# Editing a minibinder against a Fructilactobacillus NUDIX protein

The target is a NUDIX domain-containing protein from Fructilactobacillus.

Target sequence: MERYRTKSAVFALLLRHNQEEVLLQQRFQTGIGDGHYDLAAGGHVEAQESMKQALVRELHEELDLTVKPANLEFATLIHANYGDDTVYYCGYFVVKDYQGTPLIAEPDQASQLDWYSVHDLPHNLLWDRRRALENYQRGIPYDEVGWHN

Starting binder: QEELTPTEKLQKYSDLVYDNPESLTTEQLEEIKSLVEEIVEENPDEDSEEFMFAYSLFFSLYEEAIESQ

The predicted pose of the binder on its target:
Amino acid sequence: MERYRTKSAVFALLLRHNQEEVLLQQRFQTGIGDGHYDLAAGGHVEAQESMKQALVRELHEELDLTVKPANLEFATLIHANYGDDTVYYCGYFVVKDYQGTPLIAEPDQASQLDWYSVHDLPHNLLWDRRRALENYQRGIPYDEVGWHN
Amino acid sequence: QEELTPTEKLQKYSDLVYDNPESLTTEQLEEIKSLVEEIVEENPDEDSEEFMFAYSLFFSLYEEAIESQ
Repeated sequence: MERYRTKSAVFALLLRHNQEEVLLQQRFQTGIGDGHYDLAAGGHVEAQESMKQALVRELHEELDLTVKPANLEFATLIHANYGDDTVYYCGYFVVKDYQGTPLIAEPDQASQLDWYSVHDLPHNLLWDRRRALENYQRGIPYDEVGWHN
Repeated sequence: QEELTPTEKLQKYSDLVYDNPESLTTEQLEEIKSLVEEIVEENPDEDSEEFMFAYSLFFSLYEEAIESQ
């Protein structure tokens, strides 16, 4: 018997200067959503990984950072319905410490990294990424988005 | 005369959402959904990061437009 399955994803909140700035990527030449901002690193939780293990892997693959799981602080979980049964559990974690300097490490990625004030985020940062940062700032550990009943 | 690709059409809608979100109609929101669906069908790996991004983008455009109402 096959059960309903929901995908999981994880995202990094990379903060600096007393948590006043967040590292974002701006996408270019991807074919869809060019010019939009996203969090600097994230991706799917794969088989045999915890959320923290997945995020450690994504931080290394995408930003060339080395992060211990113990340095990932849980921020918020968003149960997201993006439409058309595209449903995710998205775990957001603050990166408390890391080795390396963030850079776009994946081949063929046309993105730019920069630091933005958490008080003046780009208006075209993806909506639920903005919501997750707000949740962290407000101490809201769980949220649901896109469940328009 | 040259037709805009689905990606080019979606970019124009993205510009409209962030420049003048009050002008978007229900019909235009449905077209945004259809464009995302068309784009992901060209690369139909539902487990890919590109698929997730496409739907995250649709969701974001929809929510921005709704919040302007």

Every structure and binding outcome here is a computed prediction, with no affinity measurement behind it.

## Trial 1: Ser23→Lys and Tyr55→Phe

Do the binder edits Ser23→Lys and Tyr55→Phe enhance affinity, reduce it or leave it unchanged? They sharply reduce predicted affinity, so the starting design remains the incumbent, the best design so far.

Binder Ser23 lies in a loop without lasting target contact. Tyr55, on helix 3, rests against target Asp84 and Thr86 and hydrogen-bonds to that aspartate, which phenylalanine's bare ring cannot do. The variant has no reliable bound structure, and the edits' effects cannot be separated.

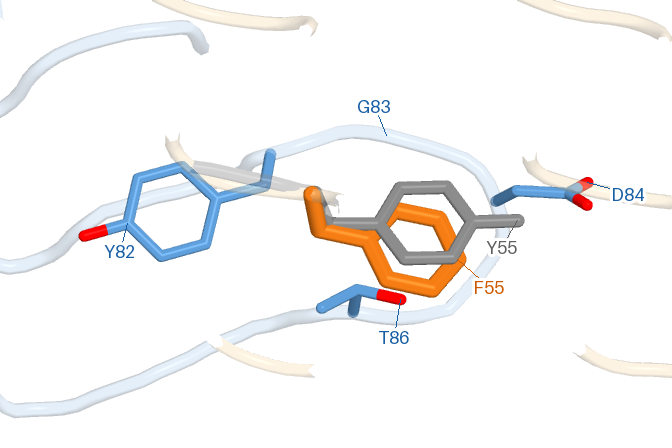
Tyr55→Phe near target Tyr82, Asp84 and Thr86, with the old side chain gray, the new one orange and target residues blue. These views use one predicted model apiece and draw its polar contacts as dashes; the discussion ignores those that don't recur across predictions.

## Trial 2: Phe59→Asn

How does Phe59→Asn affect recognition of the target? Predicted recognition suffers badly, and the incumbent stays.

From helix 3, binder Phe59 nestles among target Tyr82, Trp127, Val145 and Gly146. With asparagine, the model cannot place the binder dependably. A small polar amide is probably a poor substitute for a ring on this largely aromatic and nonpolar surface.

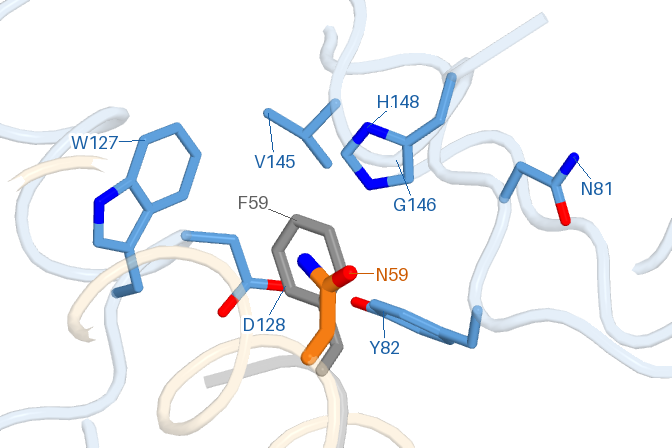
Phe59→Asn with target Tyr82, Trp127, Val145 and Gly146.

## Trial 3: Glu37→Arg

Where does Glu37→Arg stand relative to the incumbent? It falls far behind in predicted binding and is dropped.

Binder Glu37, on helix 2, sits near the similarly negative target Asp84. Arginine could in principle turn repulsion into attraction, yet no convincing complex emerges. The contacts do not explain this loss.

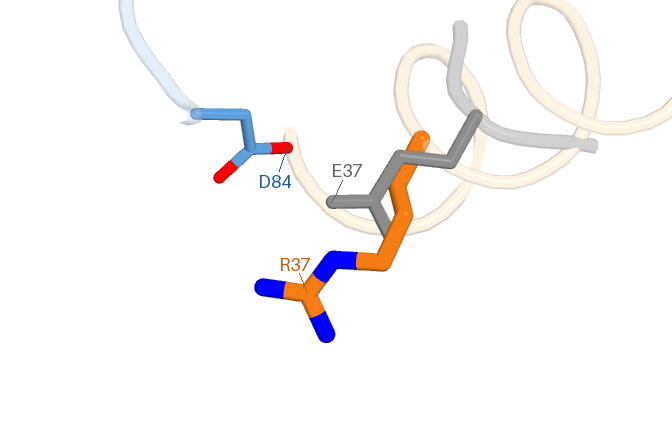
Glu37→Arg near target Asp84, with the variant overlaid on the incumbent's pose.

## Trial 4: Met52→Asp and Tyr55→Phe

Do Met52→Asp and Tyr55→Phe raise affinity, lower it or make no difference? Predicted affinity drops steeply, and neither is kept.

Binder Met52, on helix 3, fits against target Ala9, Phe11, His44 and Tyr88. Aspartate brings a charge to this mostly nonpolar patch, while Phe55 gives up the hydroxyl that bonds to target Asp84. Either change could account for the variant's uncertain placement.

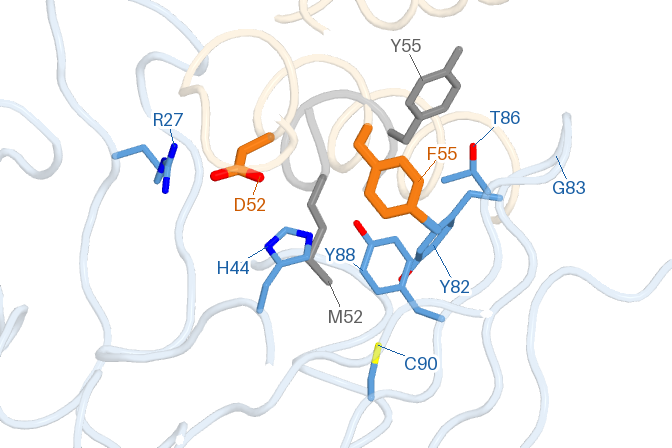
Met52→Asp and Tyr55→Phe with target His44, Tyr82, Thr86 and Tyr88.

## Trial 5: Thr7→Leu

What does Thr7→Leu do to recognition? Modelled recognition is much poorer, so the incumbent holds.

Binder Thr7, on helix 1, touches target Gly31 and hydrogen-bonds to its backbone. Leucine has no hydroxyl to offer that loop, which may matter here, but the variant yields no trustworthy structure in which to check.

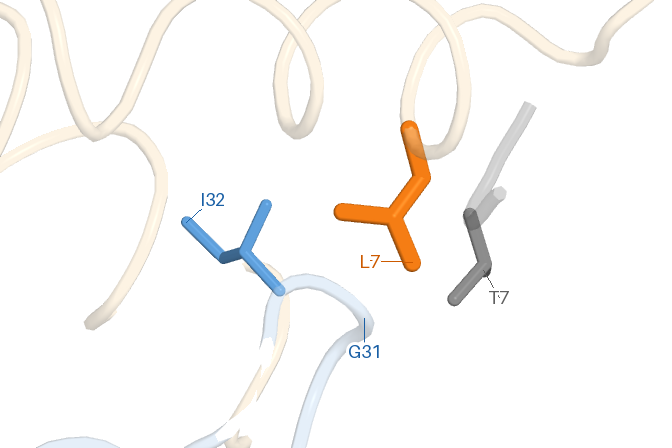
Thr7→Leu beside target Gly31 and Ile32.

## Trial 6: Phe58→Tyr and Ser60→Asn

Does a binder with Phe58→Tyr and Ser60→Asn lead or trail the incumbent? It is predicted to trail by a wide margin and is set aside.

Both positions are on helix 3. Binder Phe58 only grazes target Tyr82, whereas Ser60 lies against target Leu126 and Trp127 and hydrogen-bonds to the tryptophan's backbone. Asparagine may be too large for that niche, though the binding mode is unresolved and the hydroxyl added at 58 could also contribute.

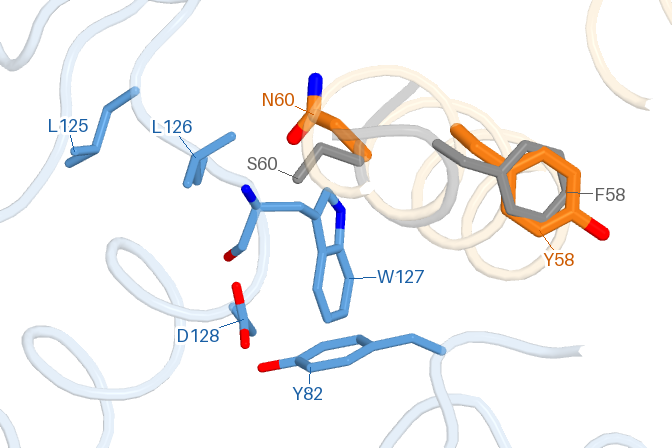
Phe58→Tyr and Ser60→Asn near target Tyr82, Leu126 and Trp127, overlaid on the incumbent's pose.

## Trial 7: Tyr62→Phe

Is Tyr62→Phe affinity-enhancing, affinity-reducing or neutral? It is predicted to be strongly affinity-reducing, and tyrosine stays.

Binder Tyr62, on helix 3, merely brushes target His148. Removing its hydroxyl nevertheless leaves the model unsure how the proteins meet, a result that so faint a contact does not explain.

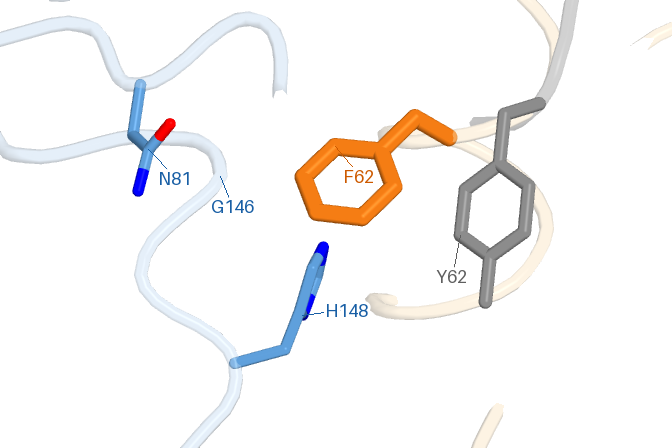
Tyr62→Phe near target Asn81, Gly146 and His148, overlaid on the incumbent's pose.

## Trial 8: Pro44→Phe

How well does the binder recognise the target after Pro44→Phe? Predicted recognition improves, and this variant becomes the incumbent.

Binder Pro44, in the loop before helix 3, has no lasting target contact. Phenylalanine reaches target Ile32, which binder Leu10, Ile39, Phe53 and Leu57 already surround in the starting design. Covering more of this hydrophobic side chain probably helps, and replacing proline may also free the loop to adjust. Elsewhere, binder Ser56 gains contact with target Tyr82.

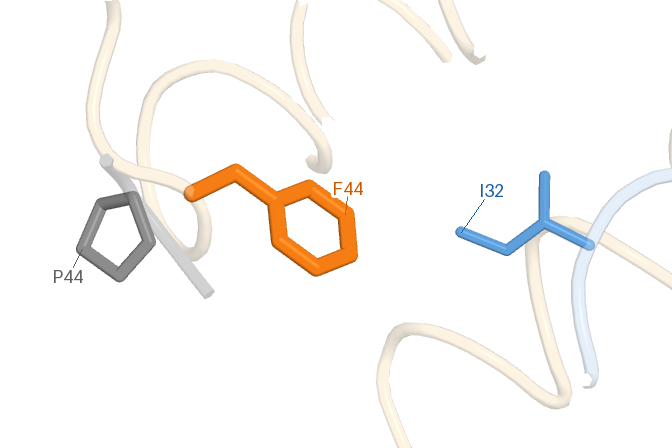
Pro44→Phe beside target Ile32.

## Trial 9: Thr7→Leu and Gln11→Asn

Where do Thr7→Leu and Gln11→Asn leave the binder? It is behind the incumbent in predicted binding, so the pair is discarded.

In the incumbent, binder Thr7 touches target Ile32, and Leu7 touches Gly31 as well. Further along helix 1, Gln11 hydrogen-bonds to the backbone of target Gly33 and Asp34, but the shorter asparagine loses steady contact. Binder Ser56 also leaves target Tyr82. Leucine's poor showing in trial 5 makes it a suspect, although this trial cannot divide the blame.

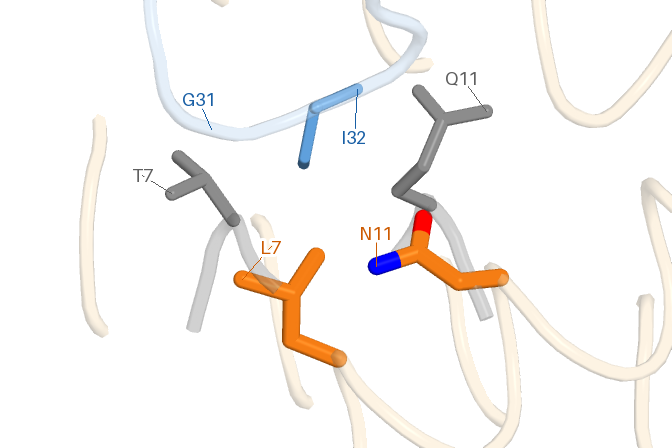
Thr7→Leu and Gln11→Asn with target Gly31 and Ile32, the old binder overlaid on the new pose.

## Trial 10: Glu37→Arg and Tyr55→Phe

Do Glu37→Arg and Tyr55→Phe strengthen binding, weaken it or leave it alone? They greatly weaken predicted binding, and the incumbent stands.

Binder Arg37 touches target Asp84, as glutamate does, but forms no salt bridge despite its opposite charge. Binder Phe55 keeps tyrosine's contacts with target Tyr82 and Thr86 while losing Asp84. The charge reversal thus appears to earn no ionic pairing to offset that loss.

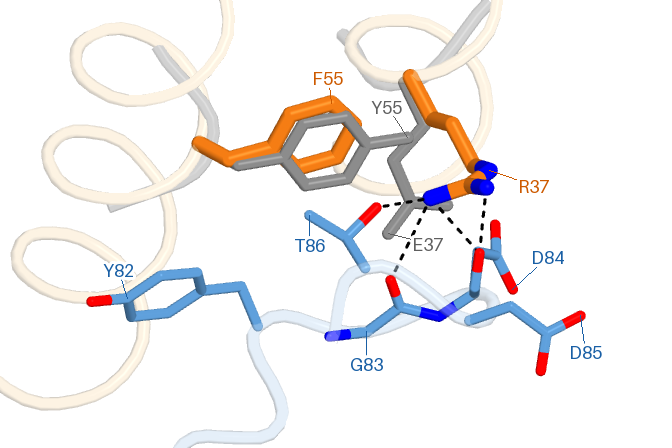
Glu37→Arg and Tyr55→Phe with target Tyr82, Asp84 and Thr86.

## Trial 11: Tyr55→Phe

What effect does Tyr55→Phe alone have on recognition? Recognition is predicted to suffer, so tyrosine is retained.

Again the binder's ring stays against target Tyr82 and Thr86 but parts from Asp84, and binder Phe44 also loses target Ile32. The hydroxyl seems useful for reaching the polar edge of this patch, even though the incumbent shows no hydrogen bond there. The loss is smaller than in trial 10, suggesting that Arg37 adds its own penalty.

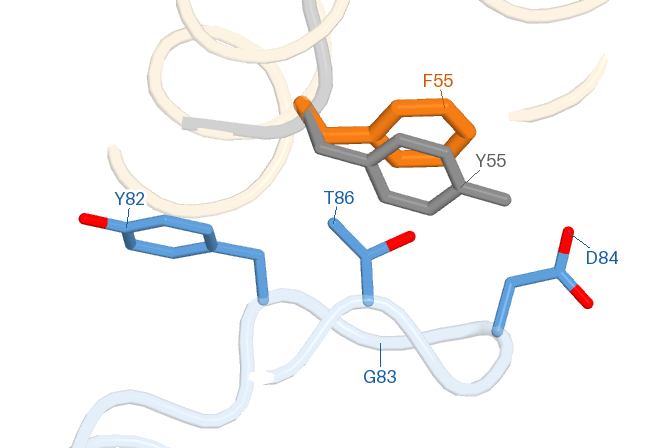
Tyr55→Phe beside target Tyr82, Gly83, Asp84 and Thr86.

## Trial 12: Phe53→Lys and Leu57→Gln

How does a variant with Phe53→Lys and Leu57→Gln compare with the incumbent? Its computed binding lags far behind, and it is rejected.

On helix 3, binder Phe53 meets target Arg27, Ile32 and Leu126, while Leu57 meets target Ile32, Gly33 and His36. The variant finds no well-defined position. Both edits put polar groups around target Ile32, and lysine could also be repelled by target Arg27, but neither edit is isolated.

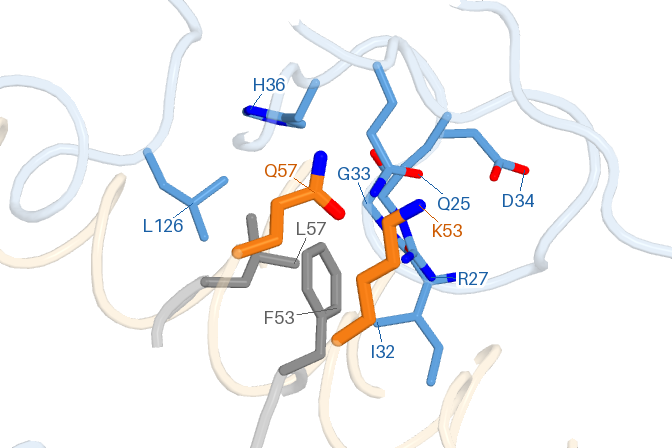
Phe53→Lys and Leu57→Gln near target Arg27, Ile32, His36 and Leu126, overlaid on the incumbent's pose.

## Trial 13: Tyr18→Trp and Lys33→Glu

Are Tyr18→Trp and Lys33→Glu favorable, unfavorable or neutral for affinity? The prediction is unfavorable, and the incumbent continues.

Binder Tyr18, on helix 1, lies against target His36, His123 and Asn124, and tryptophan loses His36. On helix 2, binder Lys33 has no steady partner in the incumbent, and glutamate just skims target Gly83. Binder Phe53 also loses target Leu126. A poorly fitting larger ring or an extra negative charge near target Asp84 could be responsible.

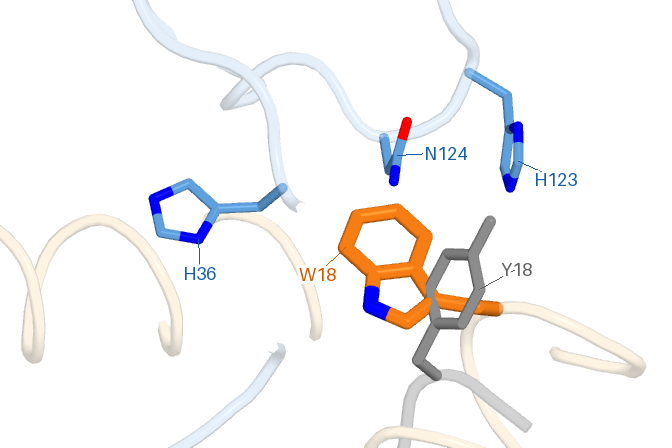
Tyr18→Trp with target His36, His123 and Asn124.

## Trial 14: Leu57→Glu and Glu63→Asp

What happens to recognition with Leu57→Glu and Glu63→Asp? It deteriorates severely in the model, and neither edit carries forward.

Glutamate places a charge where binder Leu57 covers target Ile32, Gly33 and His36. Later in helix 3, aspartate shortens binder Glu63, which leans on target Trp127. Burying an acid is the more obvious chemical cost, but with paired edits and no credible complex, that remains an inference.

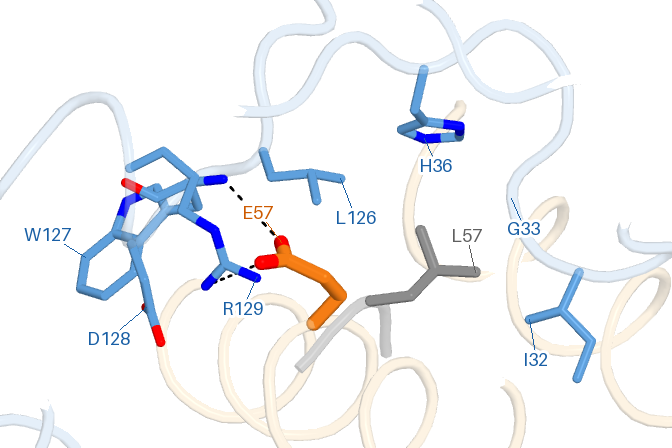
Leu57→Glu near target Ile32, His36, Leu126 and Trp127.

## Trial 15: Leu57→Arg and Phe59→Leu

Do Leu57→Arg and Phe59→Leu put the binder ahead of the incumbent, behind it or level? They put it far behind in predicted binding, and both are dropped.

Binder Arg57 brings bulk and charge toward target Ile32, while Leu59 removes the ring that meets target Tyr82 and Trp127. The bound arrangement becomes uncertain. Glutamine, glutamate and arginine all fare badly at 57, consistent with a need for a nonpolar residue, though each comes with a second edit.

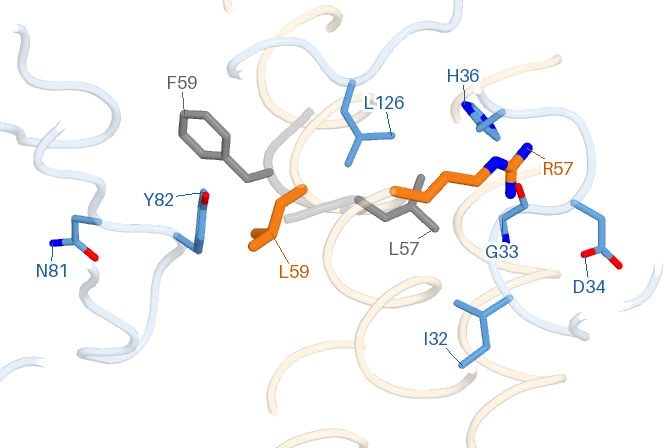
Leu57→Arg and Phe59→Leu near target Ile32, His36 and Tyr82, overlaid on the incumbent's pose.

## Trial 16: Gln11→Asn and Phe51→Thr

Do Gln11→Asn and Phe51→Thr enhance affinity, reduce it or leave it unchanged? They enhance predicted affinity, and both join Phe44 in the new incumbent.

Binder Asn11 gives up glutamine's hydrogen bonds to the backbone of target Gly33 and Asp34. On helix 3, binder Phe51 only grazes target Lys7 and Thr86, and threonine makes no steady contact. Binder Glu46 also loses its backbone hydrogen bond to target Lys7.

The gains lie elsewhere: binder Phe44 now reaches target Gly31, and binder Ala54 meets target Ile32. The binder may settle more snugly around that loop, although neither edit can claim the credit alone. Gln11's hydrogen bonds appear dispensable in this setting.

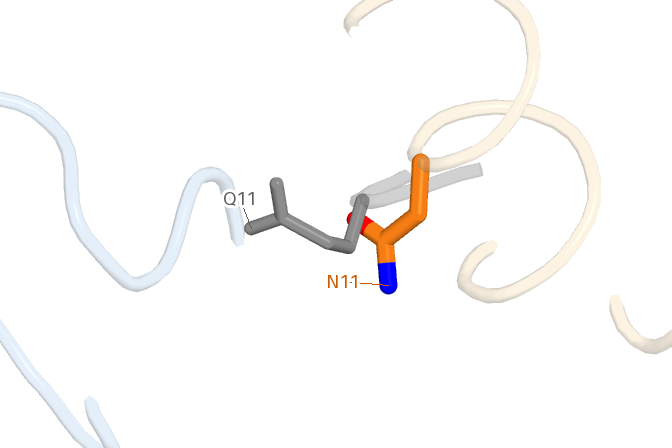
Gln11→Asn with the old binder overlaid on the new pose and no target residue close enough to draw.

## Trial 17: Ser56→Met

How does Ser56→Met change recognition? Predicted recognition looks essentially the same, so the incumbent keeps its serine.

Binder Ser56, on helix 3, touches target Tyr82. The longer methionine also reaches target Phe11 and Arg129, but neighbouring binder Leu57 loses target Leu126. There seems to be room for a larger side chain, with the gain perhaps cancelled by the loss next door.

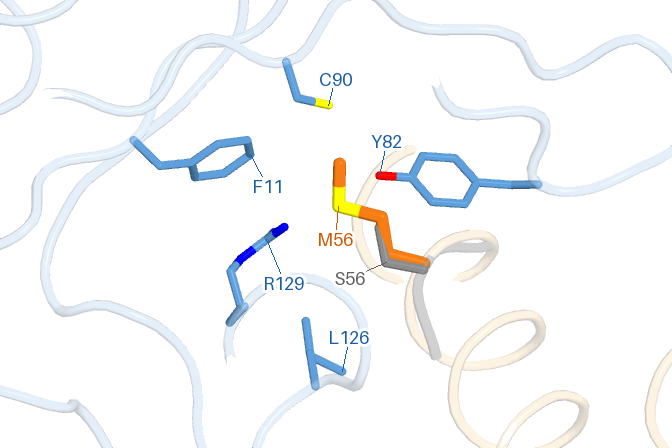
Ser56→Met among target Phe11, Tyr82, Leu126 and Arg129.

## Trial 18: Met52→Asp

Where does Met52→Asp alone stand against the incumbent? It is far behind in predicted binding, and methionine stays.

Binder Met52 fills the space by target Ala9, Phe11, Gly43, His44 and Tyr88. With aspartate, as in trial 4, the model finds no dependable fit. The short acid probably leaves a gap and pays heavily for shedding its surrounding water.

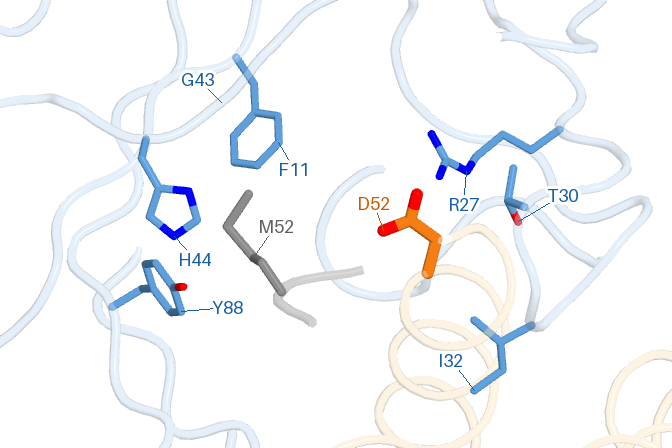
Met52→Asp near target Phe11, Gly43, His44 and Tyr88, overlaid on the incumbent's pose.

## The resulting design

The best design overall comes from trial 16 and carries Gln11→Asn, Pro44→Phe and Phe51→Thr. It is predicted to bind far better than the starting design, with a confidently modelled interface.

Final binder: QEELTPTEKLNKYSDLVYDNPESLTTEQLEEIKSLVEEIVEENFDEDSEETMFAYSLFFSLYEEAIESQ

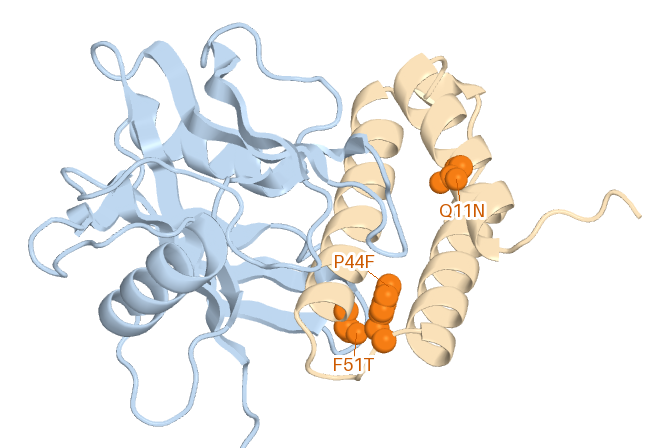
The final complex, with the target pale blue, the binder pale orange and side chains that differ from the start as orange spheres.

## What this target wants from a binder

The predictions favor a hydrophobic collar around target Ile32, supplied by binder Leu10, Val36, Ile39, Phe44, Phe53, Ala54 and Leu57. Both improvements add contact with this target loop.

Helix 3 carries most of the remaining interface. The predictions favor nonpolar methionine at binder position 52 against target Phe11 and Tyr88, tyrosine at 55 by target Tyr82 and Thr86, and an aromatic ring at 59 between target Tyr82 and Trp127. Position 56 accepts serine or methionine.

Around this core, binder Tyr18 hydrogen-bonds to target His36, binder Glu49 to target His44, and binder Ser60 and Glu67 to target Trp127. Binder Lys33 and Asp47 form salt bridges with target Asp84 and Lys7, respectively. These polar contacts are reasonable to preserve, though none is tested alone.

The predictions argue against an acid at binder position 52, a small polar residue at 59, removing the hydroxyl at 55 or 62, leucine at 7 and arginine at 37. On the weaker evidence of paired edits, they also discourage polar or charged side chains at 53 and 57.